Designing a minibinder for a YdhG-like protein

The target is a YdhG-like domain-containing protein from Bacteroidota.

Target sequence: MSSKNVTDFIANLDHPFKKEFLELRKVILENIPNGNEHIKWNAPSYQINDTDFLTFKLMPPKNIQLVFHRGAKVKEMPKDKLIEDAFGLLKWAANDRAVATFNSMEEVENLKFQLIETINKWVKAL

Starting binder: MYEELFREAFRRVKEKIKKLGRRPTYEELDKMIREALKEMGLPEDGYLYRSLYIEALYYLEENR

Predicted starting complex, target first:
């Protein structure tokens, strides 16, 4: 099903940060037990209740980025940021759109706890 | 290659935003991006779409 489609995508992925991508994917899957994984926008994307909220940004191939969002069709913009970003992990583009960037395996390992907490907060705020 | 396509697509998106004369809604921005990509003969739902959407939001925030 969606994981087979993602498996094929990964098997064909030629990316200088593929190891970082795979570790980040593992963290995400371990922390969205009721979510789904599929390919959208030419990258793995994660859904809760059929709403995409977390999507890999693999291009340009200079790092690995994760886009936190509320899907393609959205309600009115929240008055304040969707979650409190105590760790400074996110670069906010709007109150319900933000990006986390990982430039190395060291950054993935060092920011893993912060990423997990951010995912949990974002999911609760959907 | 990516940078050239992004730069031209983003230029088109910025022009559409300027013509609107106000901050676009998310739905309006989606349509502007898809139109720009269509004008260039590029996929409307690929990796450029995601990049354009995020960068357009950064642009709008900086140019309030």
């Amino acid at each position: 099903m969606s994981s087979k489609n993602v498996t094929d995508f990964i098997a064909n992925l030629d990316h200088p940060f593929k190891k970082e991508f795979l570790e980040l994917r593992k963290v995400i899957l371990e922390n969205i037990p009721n979510g789904n994984e599929h390919i959208k926008w030419n990258a793995p994307s994660y859904q809760i209740n059929d709403t995409d909220f977390l999507t890999f940004k693999l291009m340009p191939p200079k790092n690995i980025q994760l886009v936190f969002h509320r899907g393609a069709k959205v309600k009115e913009m929240p008055k304040d940021k969707l979650i409190e970003d105590a760790f400074g992990l996110l670069k906010w583009a709007a109150n319900d759109r933000a990006v986390a960037t990982f430039n190395s395996m060291e950054e993935v390992e060092n920011l893993k706890f912060q990423l997990i907490e951010t995912i949990n907060k974002w999911v609760k705020a959907l | 290659m990516y940078e050239e396509l992004f730069r031209e697509a983003f230029r088109r998106v910025k022009e559409k935003i300027k013509k609107l004369g106000r901050r676009p809604t998310y739905e309006e921005l989606d349509k502007m991006i898809r139109e720009a990509l269509k004008e260039m003969g590029l996929p409307e739902d690929g990796y450029l779409y995601r990049s354009l959407y995020i960068e357009a939001l950064y642009y709008l925030e900086e140019n309030r």

Every structure and outcome here comes from a computer prediction of how the two proteins meet, and none is measured.

What does R50Q+S51Q+Y58D do in the binder's third helix? Predicted binding is reduced, so the starting design remains the reference, the best so far. There, R50 lies against target W41 and V67, S51 grazes target K57 and M59, and Y58 covers target K91, W92 and A93, hydrogen bonding to the K91 backbone. The candidate cannot be placed reliably. Trading a ring for a short acid may cost packing, but any of the edits could contribute.

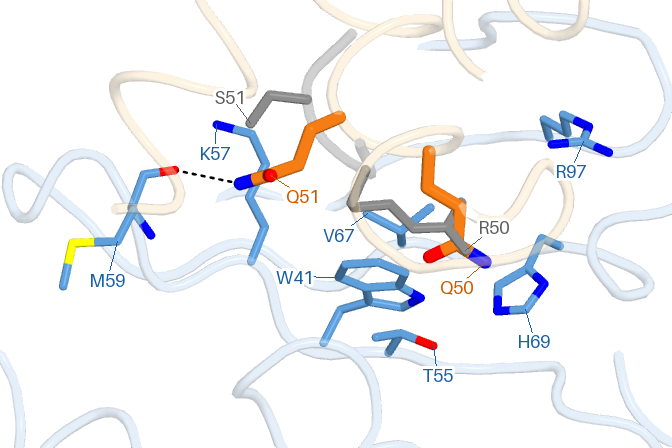
R50Q and S51Q, with old side chains gray, new ones orange, and target residues including W41, K57 and V67 blue. Throughout, dashed lines are the polar contacts of just the one model drawn; the text goes by what most predictions agree on, which may be fewer bonds.

How does I54R, in the middle of that helix, fare? It is far less likely to bind, by the model. I54 rests on target V67 and V99, and with arginine there is no dependable complex. These two strand valines probably make a poor home for a long, charged side chain.

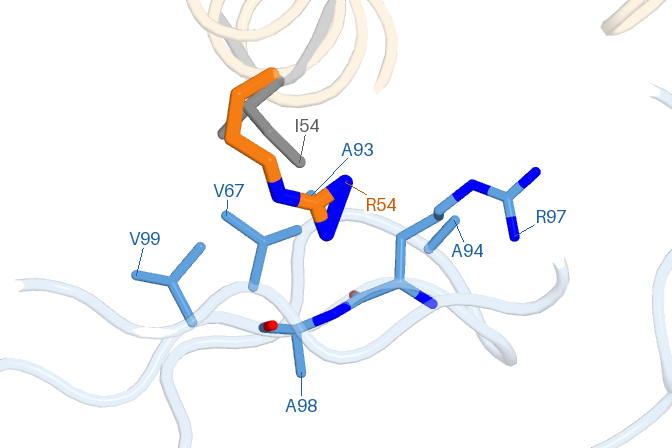
I54R laid onto the reference pose, with target V67, A93, R97 and V99.

What about I54L at the same position? Predicted binding is greatly reduced, and the binder's placement is again uncertain. Leucine matches isoleucine in size and oily character but branches farther from the backbone, which suggests that the fit against target V67 and V99 depends on shape as well as hydrophobicity.

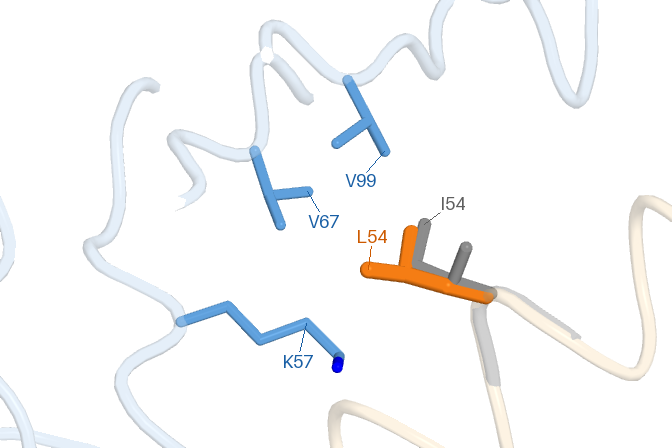
I54L overlaid on the reference pose, with target K57, V67 and V99.

What happens with R23Y, in the loop before the second helix? The edit is predicted to be very harmful. R23 has no lasting contact with the target, and the candidate yields no trustworthy pose, so contacts do not explain the loss.

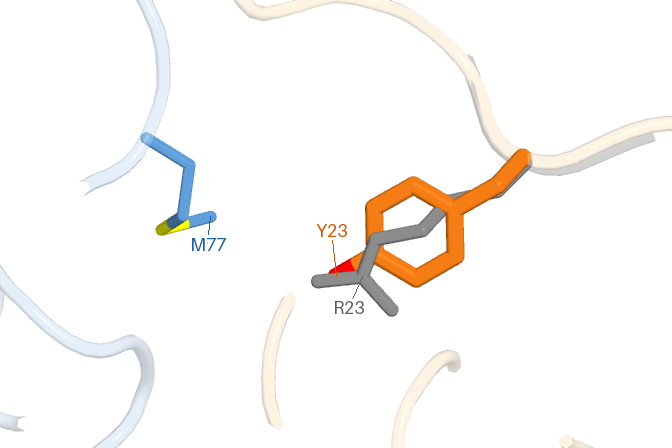
R23Y superimposed on the reference pose, with target M77.

How does the third helix take R50Q+Y58F+E61A? Predicted binding is improved, and this candidate becomes the reference. Like the arginine, Q50 lies against target W41, but it exchanges target V67 for K57 and hydrogen bonds to the backbone of target F56. F58 gives up the tyrosine's hydrogen bond, keeps its packing and adds target V99. Binder position 61 only brushes target A93 either way. A neutral amide may suit a neighbouring lysine better than arginine does, and phenylalanine suits a valine, though no edit can be credited alone.

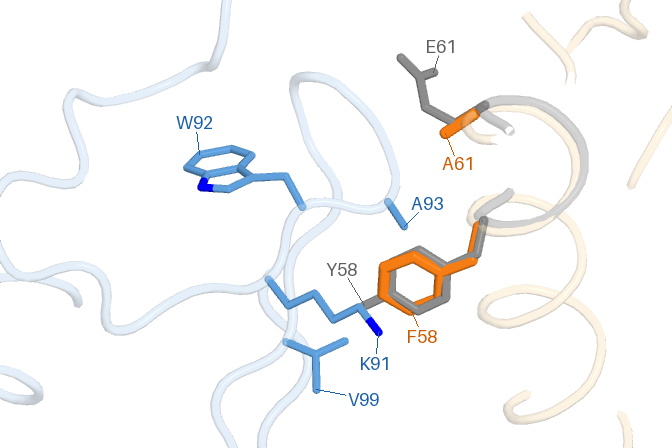
Y58F and E61A, with target K91, W92, A93 and V99.

What comes of Y26V+D45V+Y49S? The model makes this candidate much less likely to bind. In the reference, Y26 on the second helix hydrogen bonds to target D96 and leans on D96 and R97, while Y49 on the third helix meets target W41, which loop residue D45 just reaches. No convincing complex remains, perhaps because valine and serine cannot cover the surfaces that the rings did.

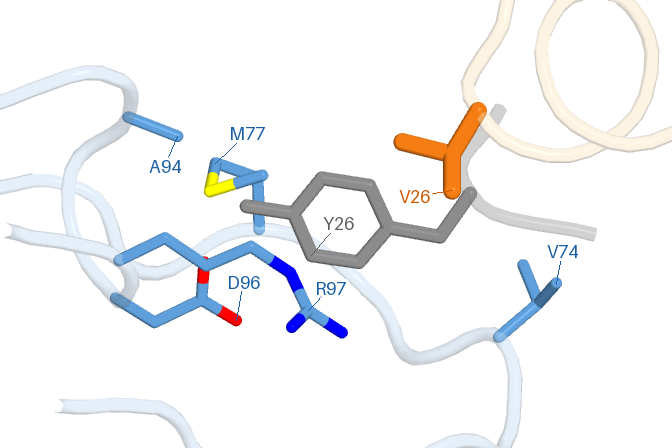
Y26V, with target V74, M77, D96 and R97.

What is the effect of L5Y in the first helix? It is predicted to be helpful and joins the reference. Neither leucine nor tyrosine keeps in contact with the target here, so the interface offers no direct explanation.

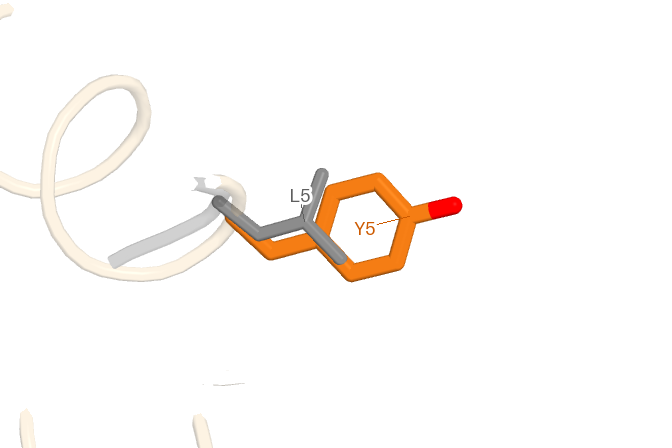
L5Y, with no target residue near enough to draw.

Where does R23K+L57F+A61K lead? Predicted binding is sharply reduced, and the edits are dropped. On the third helix, F57 keeps the leucine's contacts with target A93 and R97 and adds A94, while K61 rests on target A93 and hydrogen bonds to the W92 backbone. However, K23 loses a faint touch on target M77, and binder Y26 stops packing against target D96. The larger side chains may gain local contacts at the expense of the fit elsewhere.

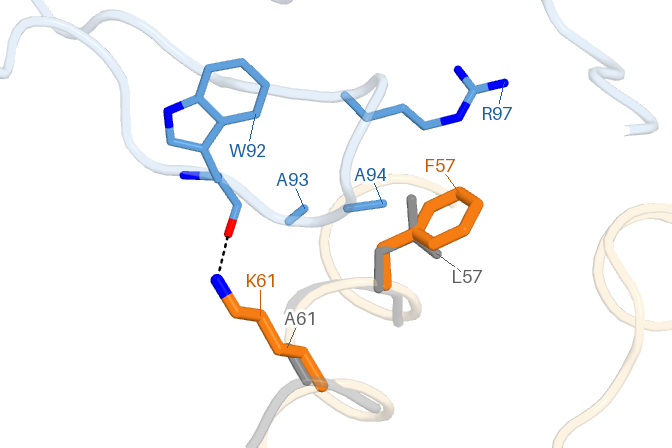
L57F and A61K, with target W92, A93, A94 and R97.

How does F10L in the first helix turn out? Binding becomes far less likely, by the model. Neither side chain steadily touches the target, yet binder Y47 loses its backbone hydrogen bond to target N42, and binder I54 leaves target A93 and gains V67. Altered packing within the binder may be shifting its binding face.

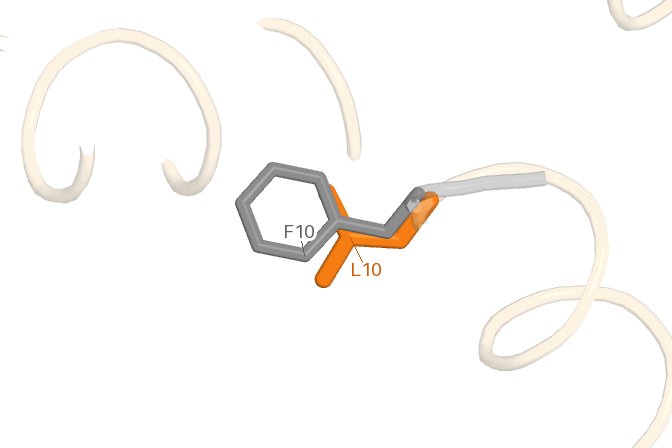
F10L, with no target residue within drawing range.

What does L57M do on the third helix? It is predicted to be strongly harmful. Leucine sits against target A93 and R97, whereas methionine only skims these and A94. The backbone hydrogen bond from binder Y47 to target N42 also goes, as does the contact of binder I54 with target A93. Branched leucine may seat the helix better than a flexible methionine can.

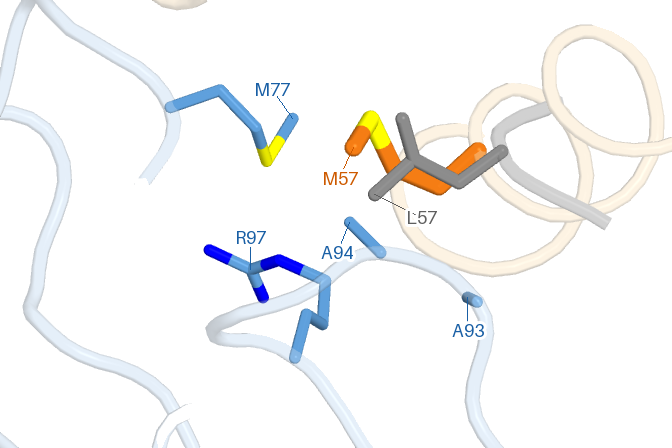
L57M, with target M77, A93, A94 and R97.

And Y2V, at the start of the first helix? Predicted binding falls steeply. Y2 lies against target M59 and P60, and with valine the model finds no reliable arrangement. Methionine and proline both pair well with aromatic rings, and valine is probably too short to take the ring's place.

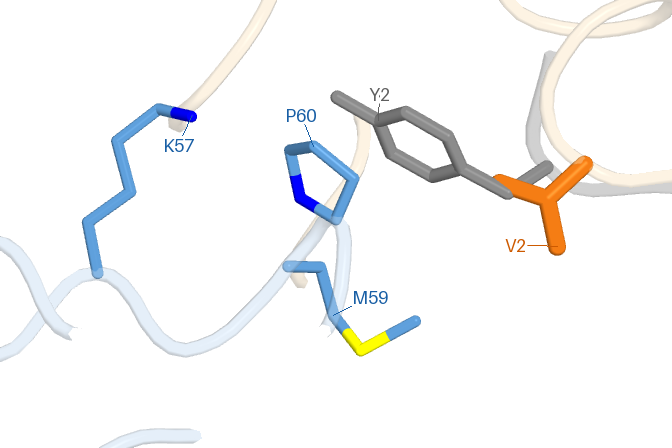
Y2V, with target K57, M59 and P60.

What follows from Y53D in the third helix? The candidate is more likely to bind, by the model, and takes over as the reference. Where tyrosine hardly reaches target R97, aspartate forms a salt bridge with it. Turning a marginal contact into a pairing of opposite charges is the likely source of the gain.

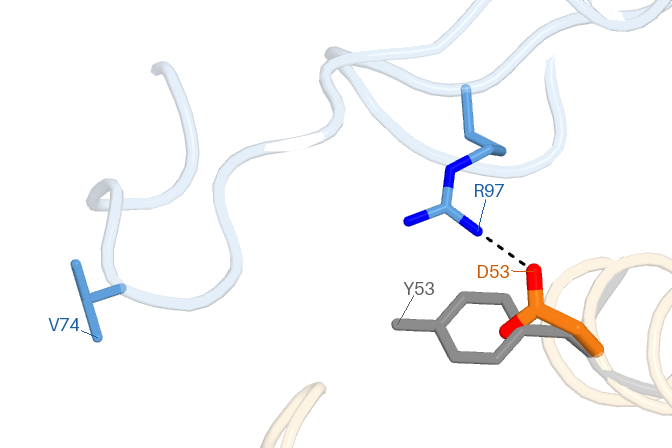
Y53D, with target V74 and R97.

How does Y2S+E3R+D45L compare? Predicted binding is much reduced. The binder loses the packing of Y2 on target M59 and P60, the salt bridge from E3 to target K62, and the light touch of D45 on target W41 and N42. None of the replacements finds a lasting partner, and binder Y47 loses its backbone hydrogen bond to target N42. The result fits a need for the ring at position 2, though placing arginine near a lysine may hurt too.

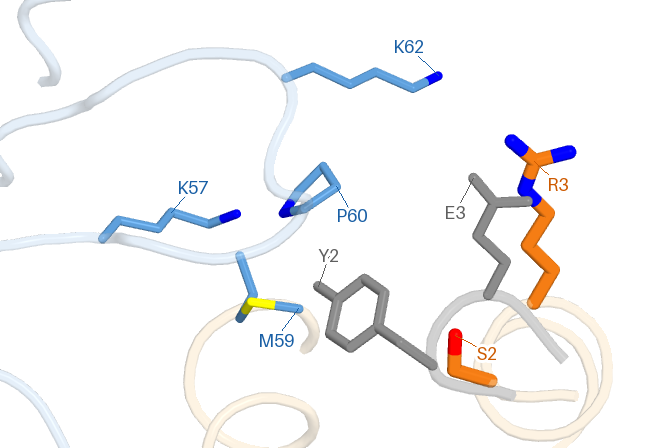
Y2S and E3R, with target K57, M59, P60 and K62.

What does the model make of Y2V+G46I+L57M? The combination is predicted to be very harmful, leaving no dependable pose. Y2V, facing target M59 and P60, and L57M, facing target A93 and R97, are each damaging alone. That makes it impossible to judge G46I, which enlarges a loop glycine just within reach of target W41 and N42.

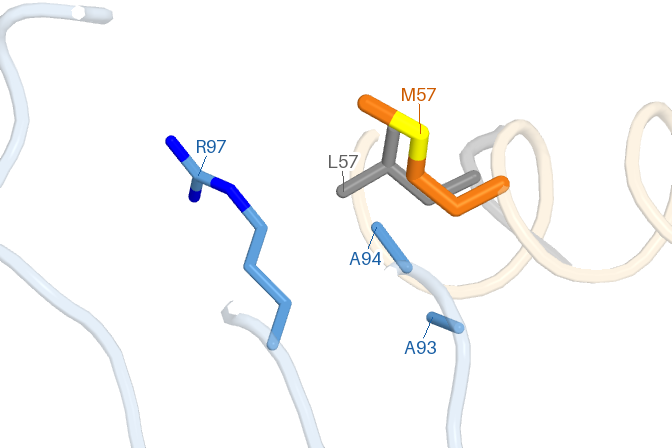
L57M, with target A93, A94 and R97.

What about Y47S+Q50I+F58Y, all on the third helix? This candidate is less likely to bind, by the model. S47 still meets target M59 and hydrogen bonds to target N42, but lacks the tyrosine's packing on N42. I50 keeps target W41, trades K57 for T55 and V67, and cannot make the glutamine's bond to the target F56 backbone. Y58 loses target V99, while binder Y26 gains target R97. The losses appear to outweigh the gains, though their shares are unknown.

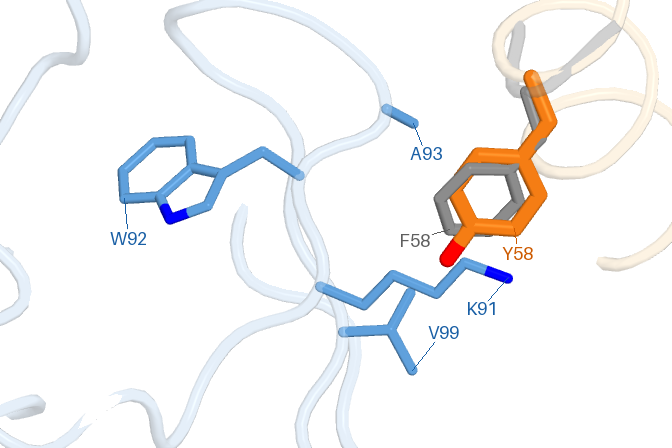
F58Y, with target K91, W92, A93 and V99.

How does M1S+L48E+Y59W fare, at the binder's first residue and along its third helix? Predicted binding is improved, and all three edits pass into the reference. None of these positions holds a target contact before or after, and binder Y26 loses its packing on target M77, so the contacts leave the gain unexplained.

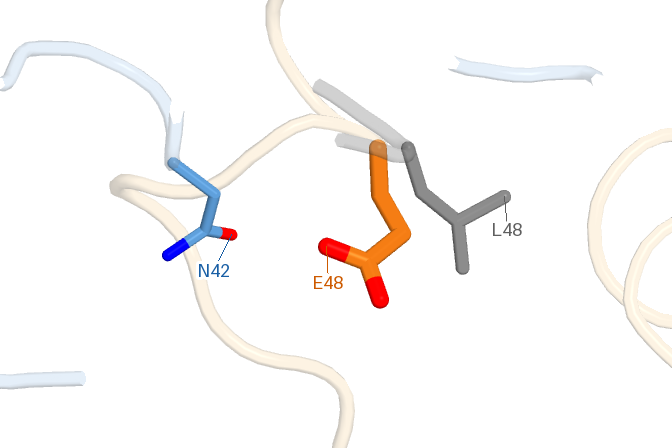
L48E, with target N42.

What happens with G46F, in the loop leading into the third helix? By the model, binding is far less likely. G46 lightly touches target W41 and N42, and the candidate has no clear placement. A ring may crowd this target loop, or the binder's turn may need the backbone freedom of glycine.

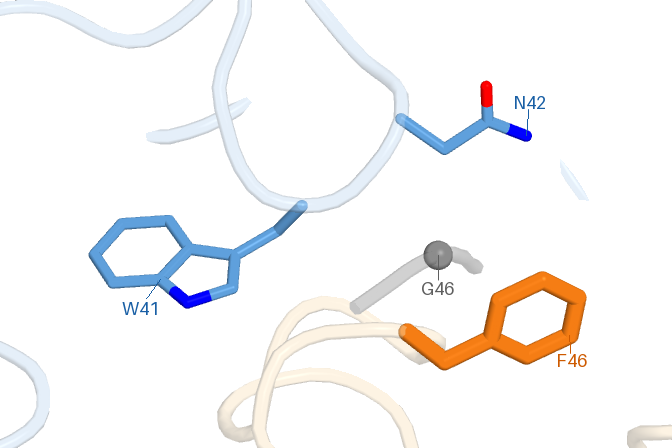
G46F, with target W41 and N42.

What does A9G do in the first helix? Predicted binding is essentially unchanged, and the reference stays as it is. Neither residue has a regular partner on the target. Binder Y26 regains its contact with target M77, to no evident benefit.

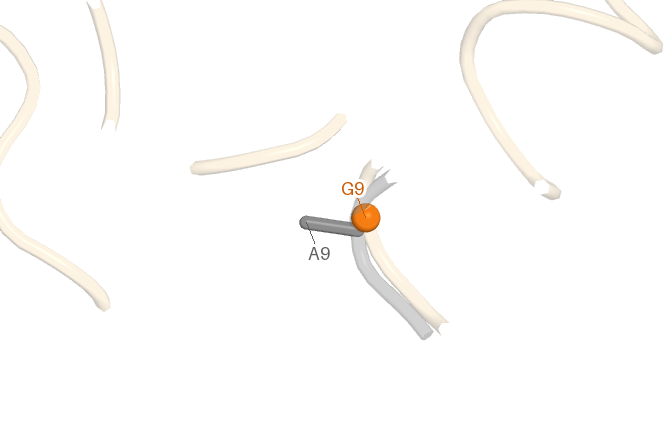
A9G, with no target residue close enough to show.

How does that helix take F6V+A9G+F10L? The set is predicted to be helpful and is kept. All three side chains shrink, and none steadily touches the target before or after. Binder Y26 gains target M77 and binder I54 loses target A93, which does not explain the result. A9G alone is predicted to be harmless, and F10L very harmful in an earlier reference, so the effect of L10 seems to depend on its surroundings, possibly including V6.

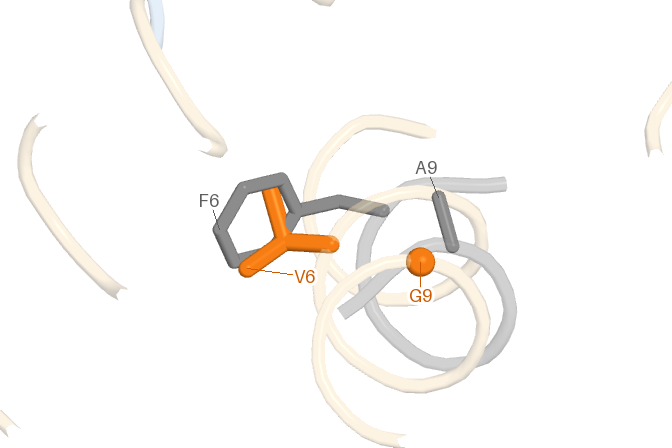
F6V and A9G, with no target residue near enough to appear.

Which design is best overall? It is this last candidate, which carries R50Q+Y58F+E61A, L5Y, Y53D, M1S+L48E+Y59W and F6V+A9G+F10L. By the model it is far more likely to bind than the starting design, and its interface is predicted with confidence.

Final binder: SYEEYVREGLRRVKEKIKKLGRRPTYEELDKMIREALKEMGLPEDGYEYQSLDIEALFWLAENR

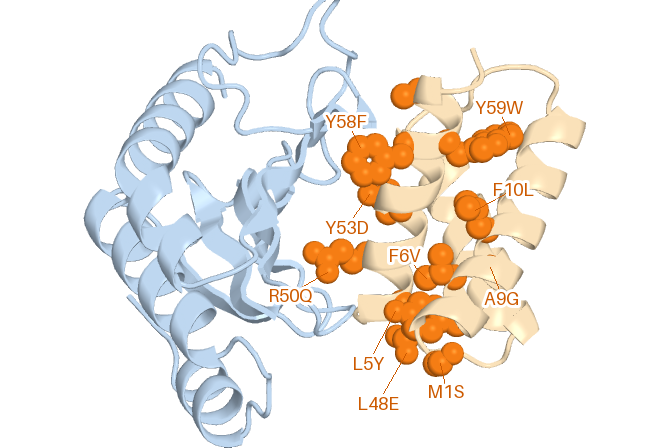
The whole final complex, with the target pale blue, the binder pale orange and side chains that differ from the start as orange spheres.

What, then, does this target want from a binder? The predictions favor a helix laid against the target's strands with closely fitted hydrophobic side chains: isoleucine at binder position 54 by target V99, leucine at 57 on target A93 and R97, and phenylalanine at 58 across target K91 to A93 and V99. They also favor aspartate at 53, pairing with target R97, and glutamine at 50, bonding to the target F56 backbone, although Q50 and F58 are supported only in combination.

Around that helix, the predictions favor tyrosines on the target's loops: binder Y2 on M59 and P60, Y26 on M77 and D96, Y47 on N42 and M59, and Y49 on W41. Of these, only Y2 is tested alone. The backbone of binder Y47 also hydrogen bonds to target W41 and N42, next to a glycine at binder position 46 that is best left small.

The predictions argue against arginine or even leucine at binder position 54, methionine at 57, a small residue at 2, a bulky one at 46 and tyrosine at 23. Positions away from the interface, especially in the first helix, can move predicted binding either way, so edits there need judging in the design that will carry them.